Scientist: The target is a PD(D/E)XK endonuclease domain-containing protein from Paenibacillaceae, with this sequence: MISEYSSNHTHITGDFGEHLIMYWLSKNGYECVLVRHVGIDIIASKNGERIGISVKSRSRKEGTNNFKFTMIKPLEHVRKIKETCASFACKEYFAFILDQMGIIYGYLIPLSVIEKYYSVSAKSSQDWNMQKLTNDANTISFQLNWA

The starting minibinder is: SAARSVIISLRRRDGAIREIRVENGRNTITADIDPESGRPTIAEADLGADPRRAIAELRRLLLRYADLAAYVFGYYGEDPRRVRRQIRAFARSI

Predicted structure:
């Protein structure tokens, strides 16, 4: 008998995160392709709109409640996504999947929103806070609680 | 716009789904689920100034996200067909 999901909670892997985003978008009318290119993981297309998506997934340790994603060399990452998206005629997006406290959080955020809230520079790292970014009307998010 | 954010919560007890909740940042509906029949009964609602609009938006979100929720909860051990069916029954009940 299970009174909750088991104590051996399955952590989100990178593969699951990418497939979750593709599934989410496909159910919203996008045709999605998983790609093997620097800067993006997914290209999604709907009604002449094409978006290129870089996916980040995090599973937090039990008891952790942290909405920050640490981005290593964020300026280099932003330059790479811009270059790749220009080549594929895509708008630049980030997707974040966060698994913590018995909750799955999903976020789809345009690069323009990231740049609105953060001064992306040649730092070695920068924390992007999902609580801050979800204040923007152009951030799309979902939250699934199973506890 | 209301389709941009959603929270769907599923509470289990004794291997059965007992409660489903949907929220869009402004409005909330919670249903108790009969463990034998699966029948939803509205237990709580915060619909604000325009209840008809709030219900229509929350119903739309439940239907739009039923498959995603089934996929995610299925990954964590639920029966995805049961989850999908329960969310759709909840959407019809409101």
């Amino acid at each position: 008998m299970i009174s909750e999901y088991s104590s051996n909670h399955t952590h989100i892997t990178g593969d699951f995160g990418e497939h979750l985003i593709m599934y989410w978008l496909s159910k919203n009318g996008y045709e999605c392709v998983l790609v093997r290119h620097v800067g993006i993981d997914i290209i999604a297309s709907k009604n002449g709109e094409r978006i290129g998506i870089s996916v980040k997934s995090r599973s937090r340790k039990e008891g952790t409640n942290n909405f920050k994603f640490t981005m290593i060399k964020p300026l280099e990452h932003v330059r790479k996504i811009k270059e790749t998206c220009a080549s594929f005629a895509c708008k630049e997006y980030f997707a974040f999947i966060l698994d913590q406290m018995g909750i799955i959080y999903g976020y789809l955020i345009p690069l323009s929103v990231i740049e609105k809230y953060y001064s992306v520079s040649a730092k070695s790292s920068q924390d992007w806070n999902m609580q801050k970014l979800t204040n923007d009307a152009n951030t799309i998010s979902f939250q699934l609680n199973w506890a | 716009s209301a389709a941009r954010s959603v929270i769907i919560s599923l509470r289990r007890r004794d291997g059965a789904i007992r409660e489903i909740r949907v929220e869009n940042g402004r409005n909330t509906i919670t249903a108790d689920i009969d463990p034998e029949s699966g029948r939803p009964t509205i237990a709580e609602a915060d619909l604000g100034a325009d209840p008809r609009r709030a219900i229509a938006e929350l119903r739309r979100l439940l239907l739009r996200y039923a498959d995603l929720a089934a996929y995610v909860f299925g990954y964590y051990g639920e029966d995805p067909r049961r989850v999908r069916r329960q969310i759709r029954a909840f959407a019809r009940s409101i």

Colleague: Every structure and every gain, loss or neutral effect we discuss is a computational estimate, not a measurement.

Scientist: Binder I8, in the first strand, makes backbone hydrogen bonds with target Q143 and N145 and rests against L144. Does I8Q bring stronger binding than the starting baseline?

Colleague: No, predicted binding weakens greatly, and no reliable pose emerges. Glutamine probably puts a polar amide where the target's leucine favors a hydrophobic partner.

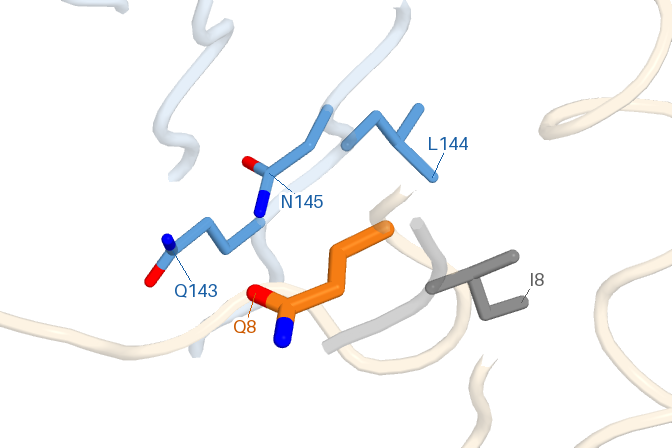
Binder I8Q, overlaid on the earlier pose near target Q143, L144 and N145, with the old side chain gray, the new one orange and target residues blue. Here and below, any dashes link polar atoms that lie close in one sampled model; the text goes by what most predictions agree on, which may be fewer bonds.

Scientist: V6, on the same strand, pairs with the target backbone at S141 and Q143 and touches F142. Does V6L strengthen or weaken the complex?

Colleague: It is predicted to weaken it sharply, leaving no convincing pose. Hydrophobicity alone seems insufficient: valine's compact, beta-branched shape may suit this strand better.

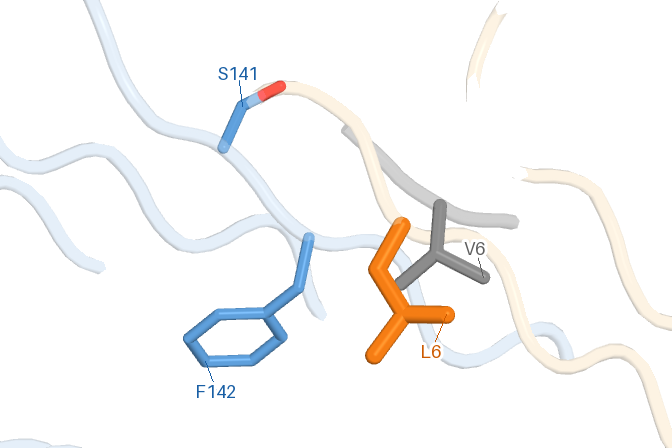
Binder V6L beside target S141 and F142.

Scientist: Y71, in the binder's helix, lies against target F16, L20 and Y23. If Y71E were the only difference, would binding remain the same?

Colleague: No, it is expected to fall steeply, with no dependable pose. A charged carboxylate is probably a poor replacement for a ring on that hydrophobic patch.

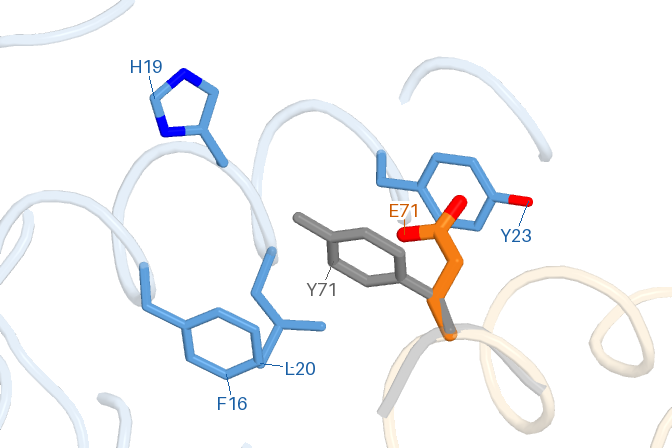
Binder Y71E, overlaid on the earlier pose near target F16, L20 and Y23.

Scientist: Loop residue D14 has no lasting target contact, and helix residue R64 grazes target N28. Can you tell me whether D14S with R64F improves or worsens binding?

Colleague: The pair worsens predicted binding, and the pose is uncertain. Those sparse contacts don't explain it, and neither mutation can be singled out.

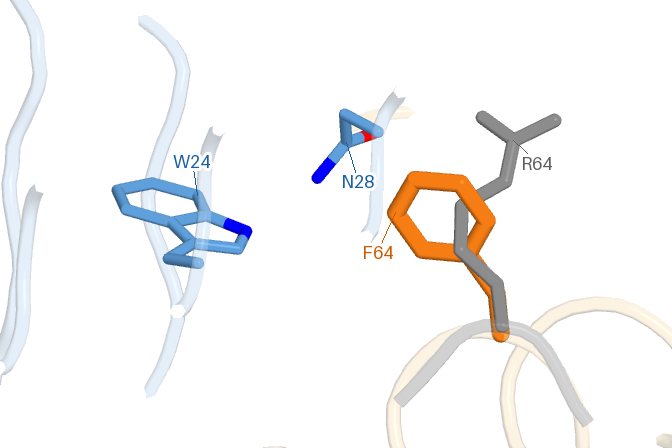
Binder R64F near target W24 and N28.

Scientist: Helix residue Y75 touches target F16. Could Y75W weaken the interaction?

Colleague: Unlikely; the prediction is that it strengthens it. W75 reaches target I12 and L20 as well as F16, so the larger indole probably fills this hydrophobic area better. The gain comes despite some losses, including the hydrogen bond from binder Y76 to target D99. This mutant becomes the baseline.

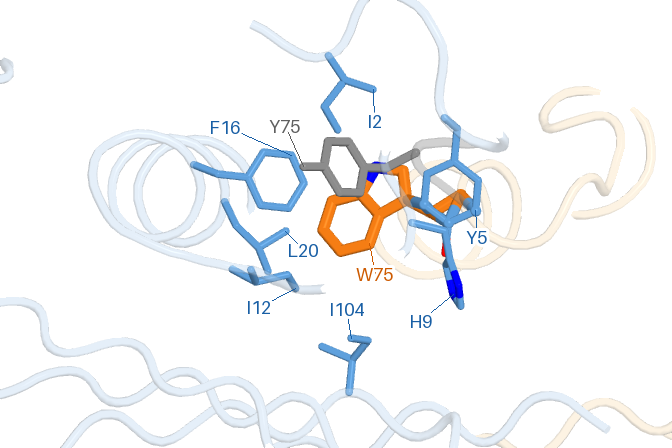
Binder Y75W among target I12, F16, L20 and I104.

Scientist: Terminal S1 touches target A137 and bonds to its backbone, while helix residue L68 sits among target Y23, W24, F142 and L144. Does S1V with L68V give stronger binding than the baseline?

Colleague: No, modelled binding is far weaker, without a credible pose. Valine at 68 may be too short for that cluster and is less comfortable in a helix, though S1V could contribute.

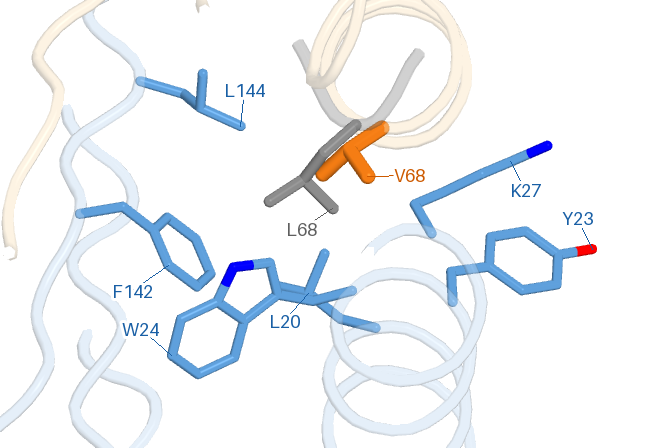
Binder L68V near target Y23, W24, F142 and L144.

Scientist: Loop residue R4 leans on target I140, and strand residue R11 just brushes A147. Does R4N with R11K strengthen or weaken the complex?

Colleague: It strengthens the predicted complex, and both mutations join the baseline. N4 keeps the I140 contact and shows a backbone hydrogen bond to target S141, while K11 stays marginal. Better strand pairing might help, but that bond comes and goes between models, and neither mutation can take sole credit.

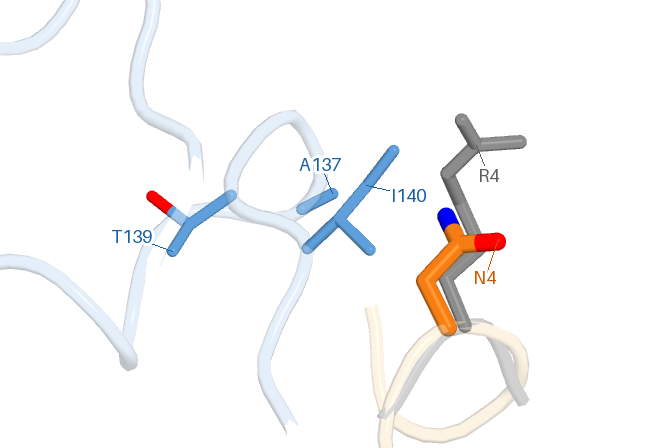
Binder R4N beside target A137, T139 and I140.

Scientist: N4 now has those two contacts. Strand residue R12 lies on target W146 and pairs with the A147 backbone. With only N4T and R12F changed, would binding stay the same?

Colleague: No, it is predicted to drop substantially. T4 keeps the S141 bond but loses I140, and F12 keeps W146 but loses the A147 bond. Both ends of the paired segment may loosen, though these small changes hardly explain so large a fall.

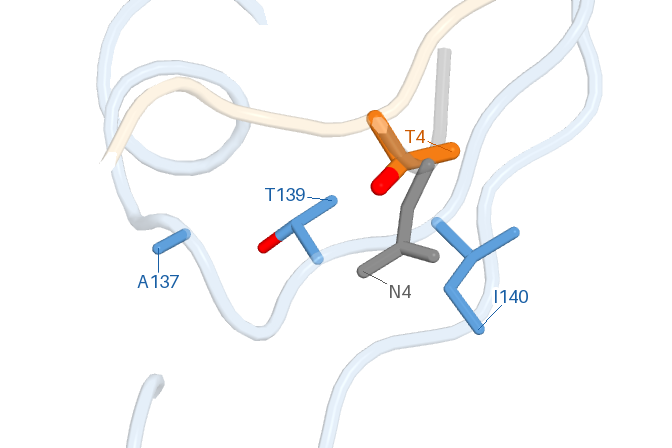
Binder N4T beside target A137, T139 and I140.

Scientist: Loop residues A2 and A45 make no persistent target contact. Do A2N and A45P together improve or worsen binding?

Colleague: They improve predicted binding, so both enter the baseline. N2 hydrogen-bonds to the backbone of target A137 and T139, and binder S5 gains a bond to the S141 backbone. The new amide may tether the binder's tip. P45 stays off the target but could stiffen its loop, so the credit is unresolved.

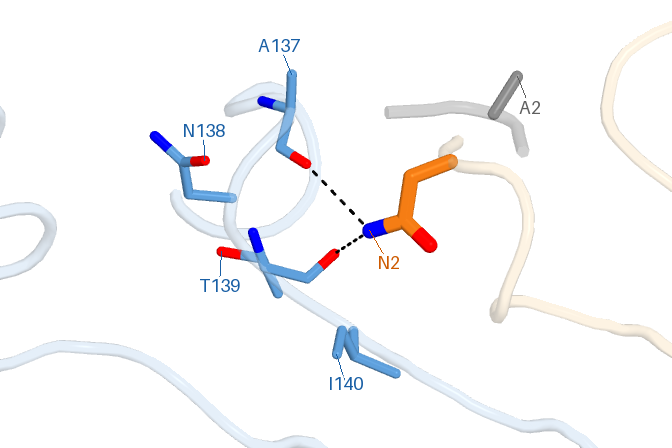
Binder A2N beside target A137, N138, T139 and I140.

Scientist: In this baseline, Y71 contacts target L20 and Y23. Could Y71E weaken the interaction here?

Colleague: Yes, the prediction is plainly weaker, though this time a pose holds. E71 touches only Y23, and binder W75 loses a contact with target I104. Again, glutamate seems unable to cover the patch as a ring does.

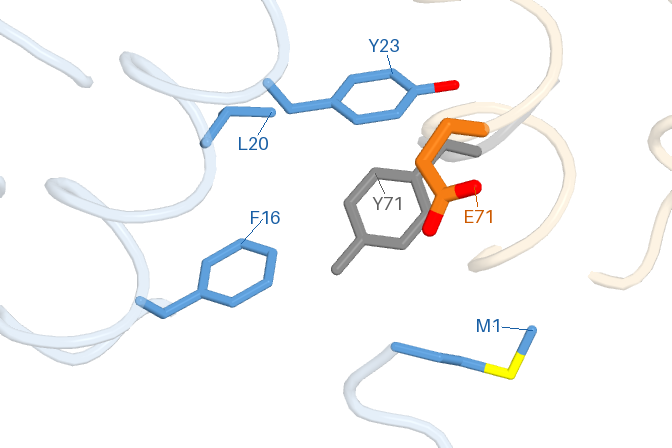
Binder Y71E near target F16, L20 and Y23.

Scientist: Strand residue I7 rests on target Q143, and helix residue A69 scarcely reaches L144. Does I7F with A69R bring stronger binding?

Colleague: No, expected binding weakens greatly, with no trustworthy pose. Both side chains grow, so crowding is plausible, particularly from a charged arginine near the target's leucine. Either could be responsible.

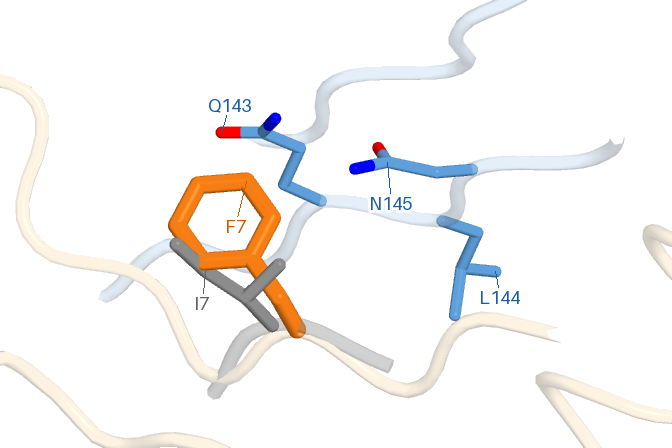
Binder I7F, overlaid on the earlier pose near target Q143, L144 and N145.

Scientist: Back to V6, paired with target S141 and Q143 and touching F142. Does V6Q strengthen or weaken the complex?

Colleague: It weakens it severely in the prediction, and no clear pose forms. Polar glutamine and hydrophobic leucine are both longer than valine and lack its beta branch, which suggests shape matters here.

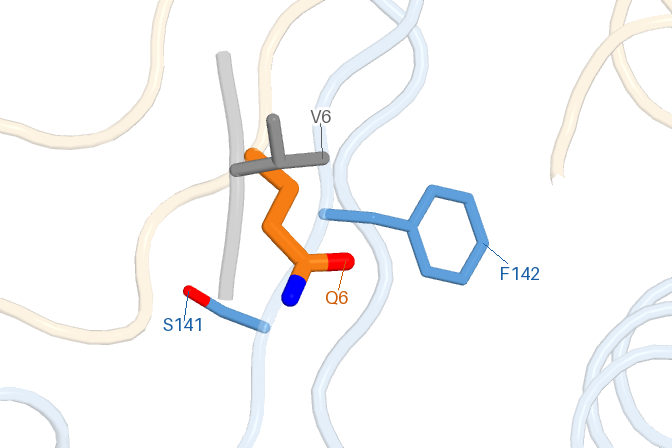
Binder V6Q beside target S141 and F142.

Scientist: Helix residue Y65 contacts target W24 and F142 and hydrogen-bonds to W24. If Y65F were the only change, would binding remain the same?

Colleague: Yes, it is predicted to stay about level. F65 loses the hydrogen bond but keeps both packing contacts, suggesting the ring matters more than the hydroxyl. The baseline retains Y65.

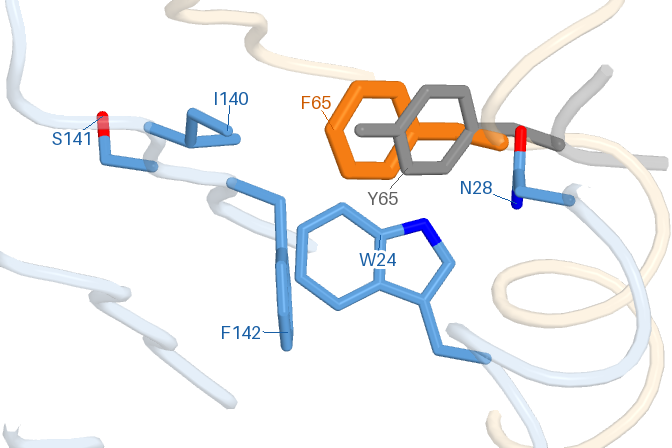
Binder Y65F near target W24, N28 and F142.

Scientist: R12 currently just lies against target W146. Can you tell me whether R12H improves or worsens binding?

Colleague: Neither; the prediction looks neutral. H12 keeps W146 and adds hydrogen bonds to the target's A147 backbone, while binder N2 loses its bond to A137. Extra bonds at the chain's end may be worth little, as water competes for them. R12 stays.

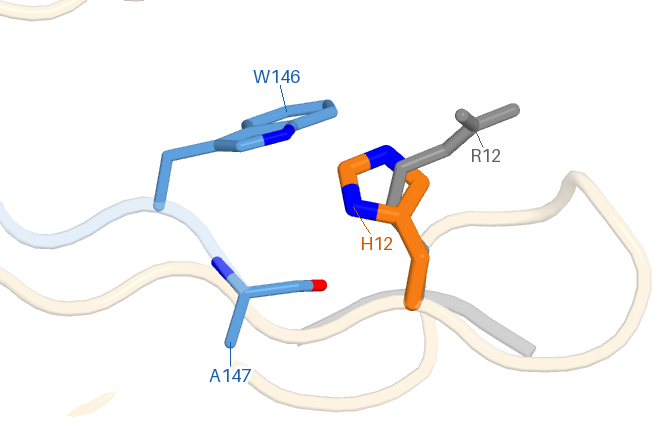
Binder R12H beside target W146 and A147.

Scientist: Strand residue S9 touches and hydrogen-bonds to target N145, and helix residue F73 covers L144, N145 and W146. Could S9L with F73E weaken the interaction?

Colleague: Yes, the predicted loss is large, with no reliable pose. Leucine removes a hydrogen-bonding hydroxyl, and glutamate brings charge to a mostly hydrophobic surface. Either mismatch might be enough.

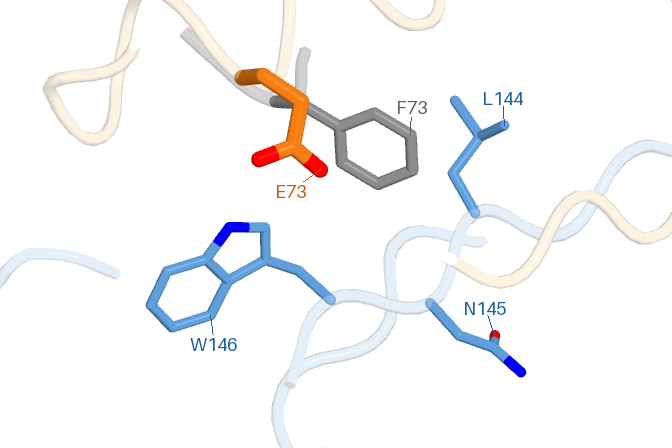
Binder F73E, overlaid on the earlier pose near target L144, N145 and W146.

Scientist: Y65 and L68 both contact target W24 and F142, with Y65 hydrogen-bonding to W24 and L68 also reaching Y23 and L144. Does Y65T with L68V give stronger binding?

Colleague: No, computed binding is much weaker, and the pose is undetermined. Two shorter, beta-branched residues could hollow out the interface and strain the helix. L68V appears in both of these sharply weaker mutants, alongside S1V or Y65T, but never alone.

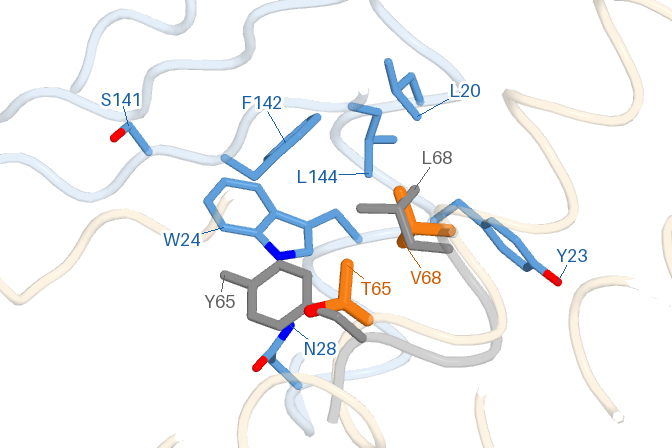
Binder L68V and Y65T near target Y23, W24, F142 and L144.

Scientist: I8 still pairs with target Q143 and N145 and touches L144. Helix residue D67 contacts target Y23 and forms a salt bridge with K27. Does I8V with D67L strengthen or weaken the complex?

Colleague: It is predicted to weaken it greatly, leaving no convincing pose. Valine offers L144 less hydrophobic bulk, and leucine cannot form the salt bridge, but their effects can't be separated.

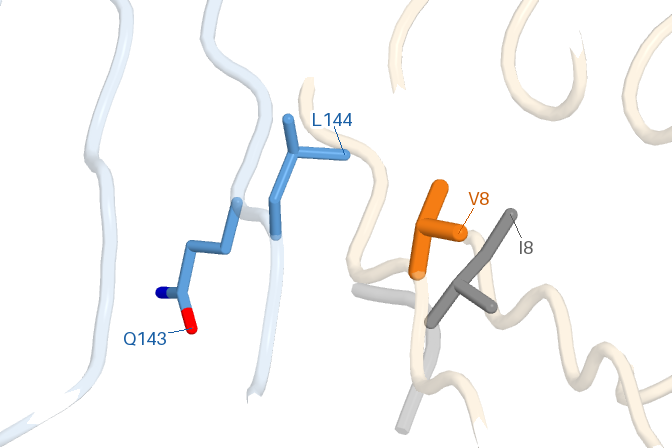
Binder I8V beside target Q143 and L144.

Scientist: Which design comes out best overall?

Colleague: The one carrying A2N, R4N, R11K, A45P and Y75W. It has a confidently modelled interface and is predicted to bind far better than the start: SNANSVIISLKRRDGAIREIRVENGRNTITADIDPESGRPTIAEPDLGADPRRAIAELRRLLLRYADLAAYVFGWYGEDPRRVRRQIRAFARSI

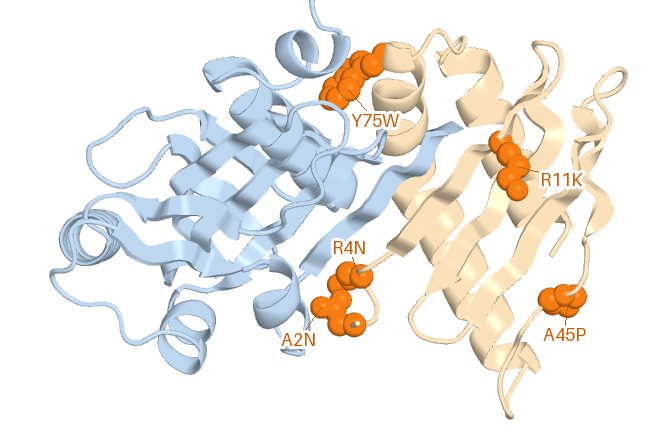
The final complex, with the target pale blue, the binder pale orange and side chains that differ from the start as orange spheres.

Scientist: So what does this target want from a binder?

Colleague: The predictions favor a strand that pairs with target S141 through A147, plus a helix covering the neighboring hydrophobic face. On the binder's strand, they favor compact valine at 6 and hydrophobic isoleucine at 8. On its helix, they favor an aromatic ring at 65, with the hydroxyl optional, tyrosine at 71 over target L20 and Y23, and tryptophan at 75 against F16, L20 and I104.

Evidence from paired mutations is less certain, but supports keeping binder I7, L68 and F73 for packing, a small A69, S9 for target N145 and D67 for target K27. Asparagines at binder positions 2 and 4 may help secure the tip. The predictions argue against lengthening position 6, putting polar or charged groups on the hydrophobic contacts, and shrinking the helix's central side chains.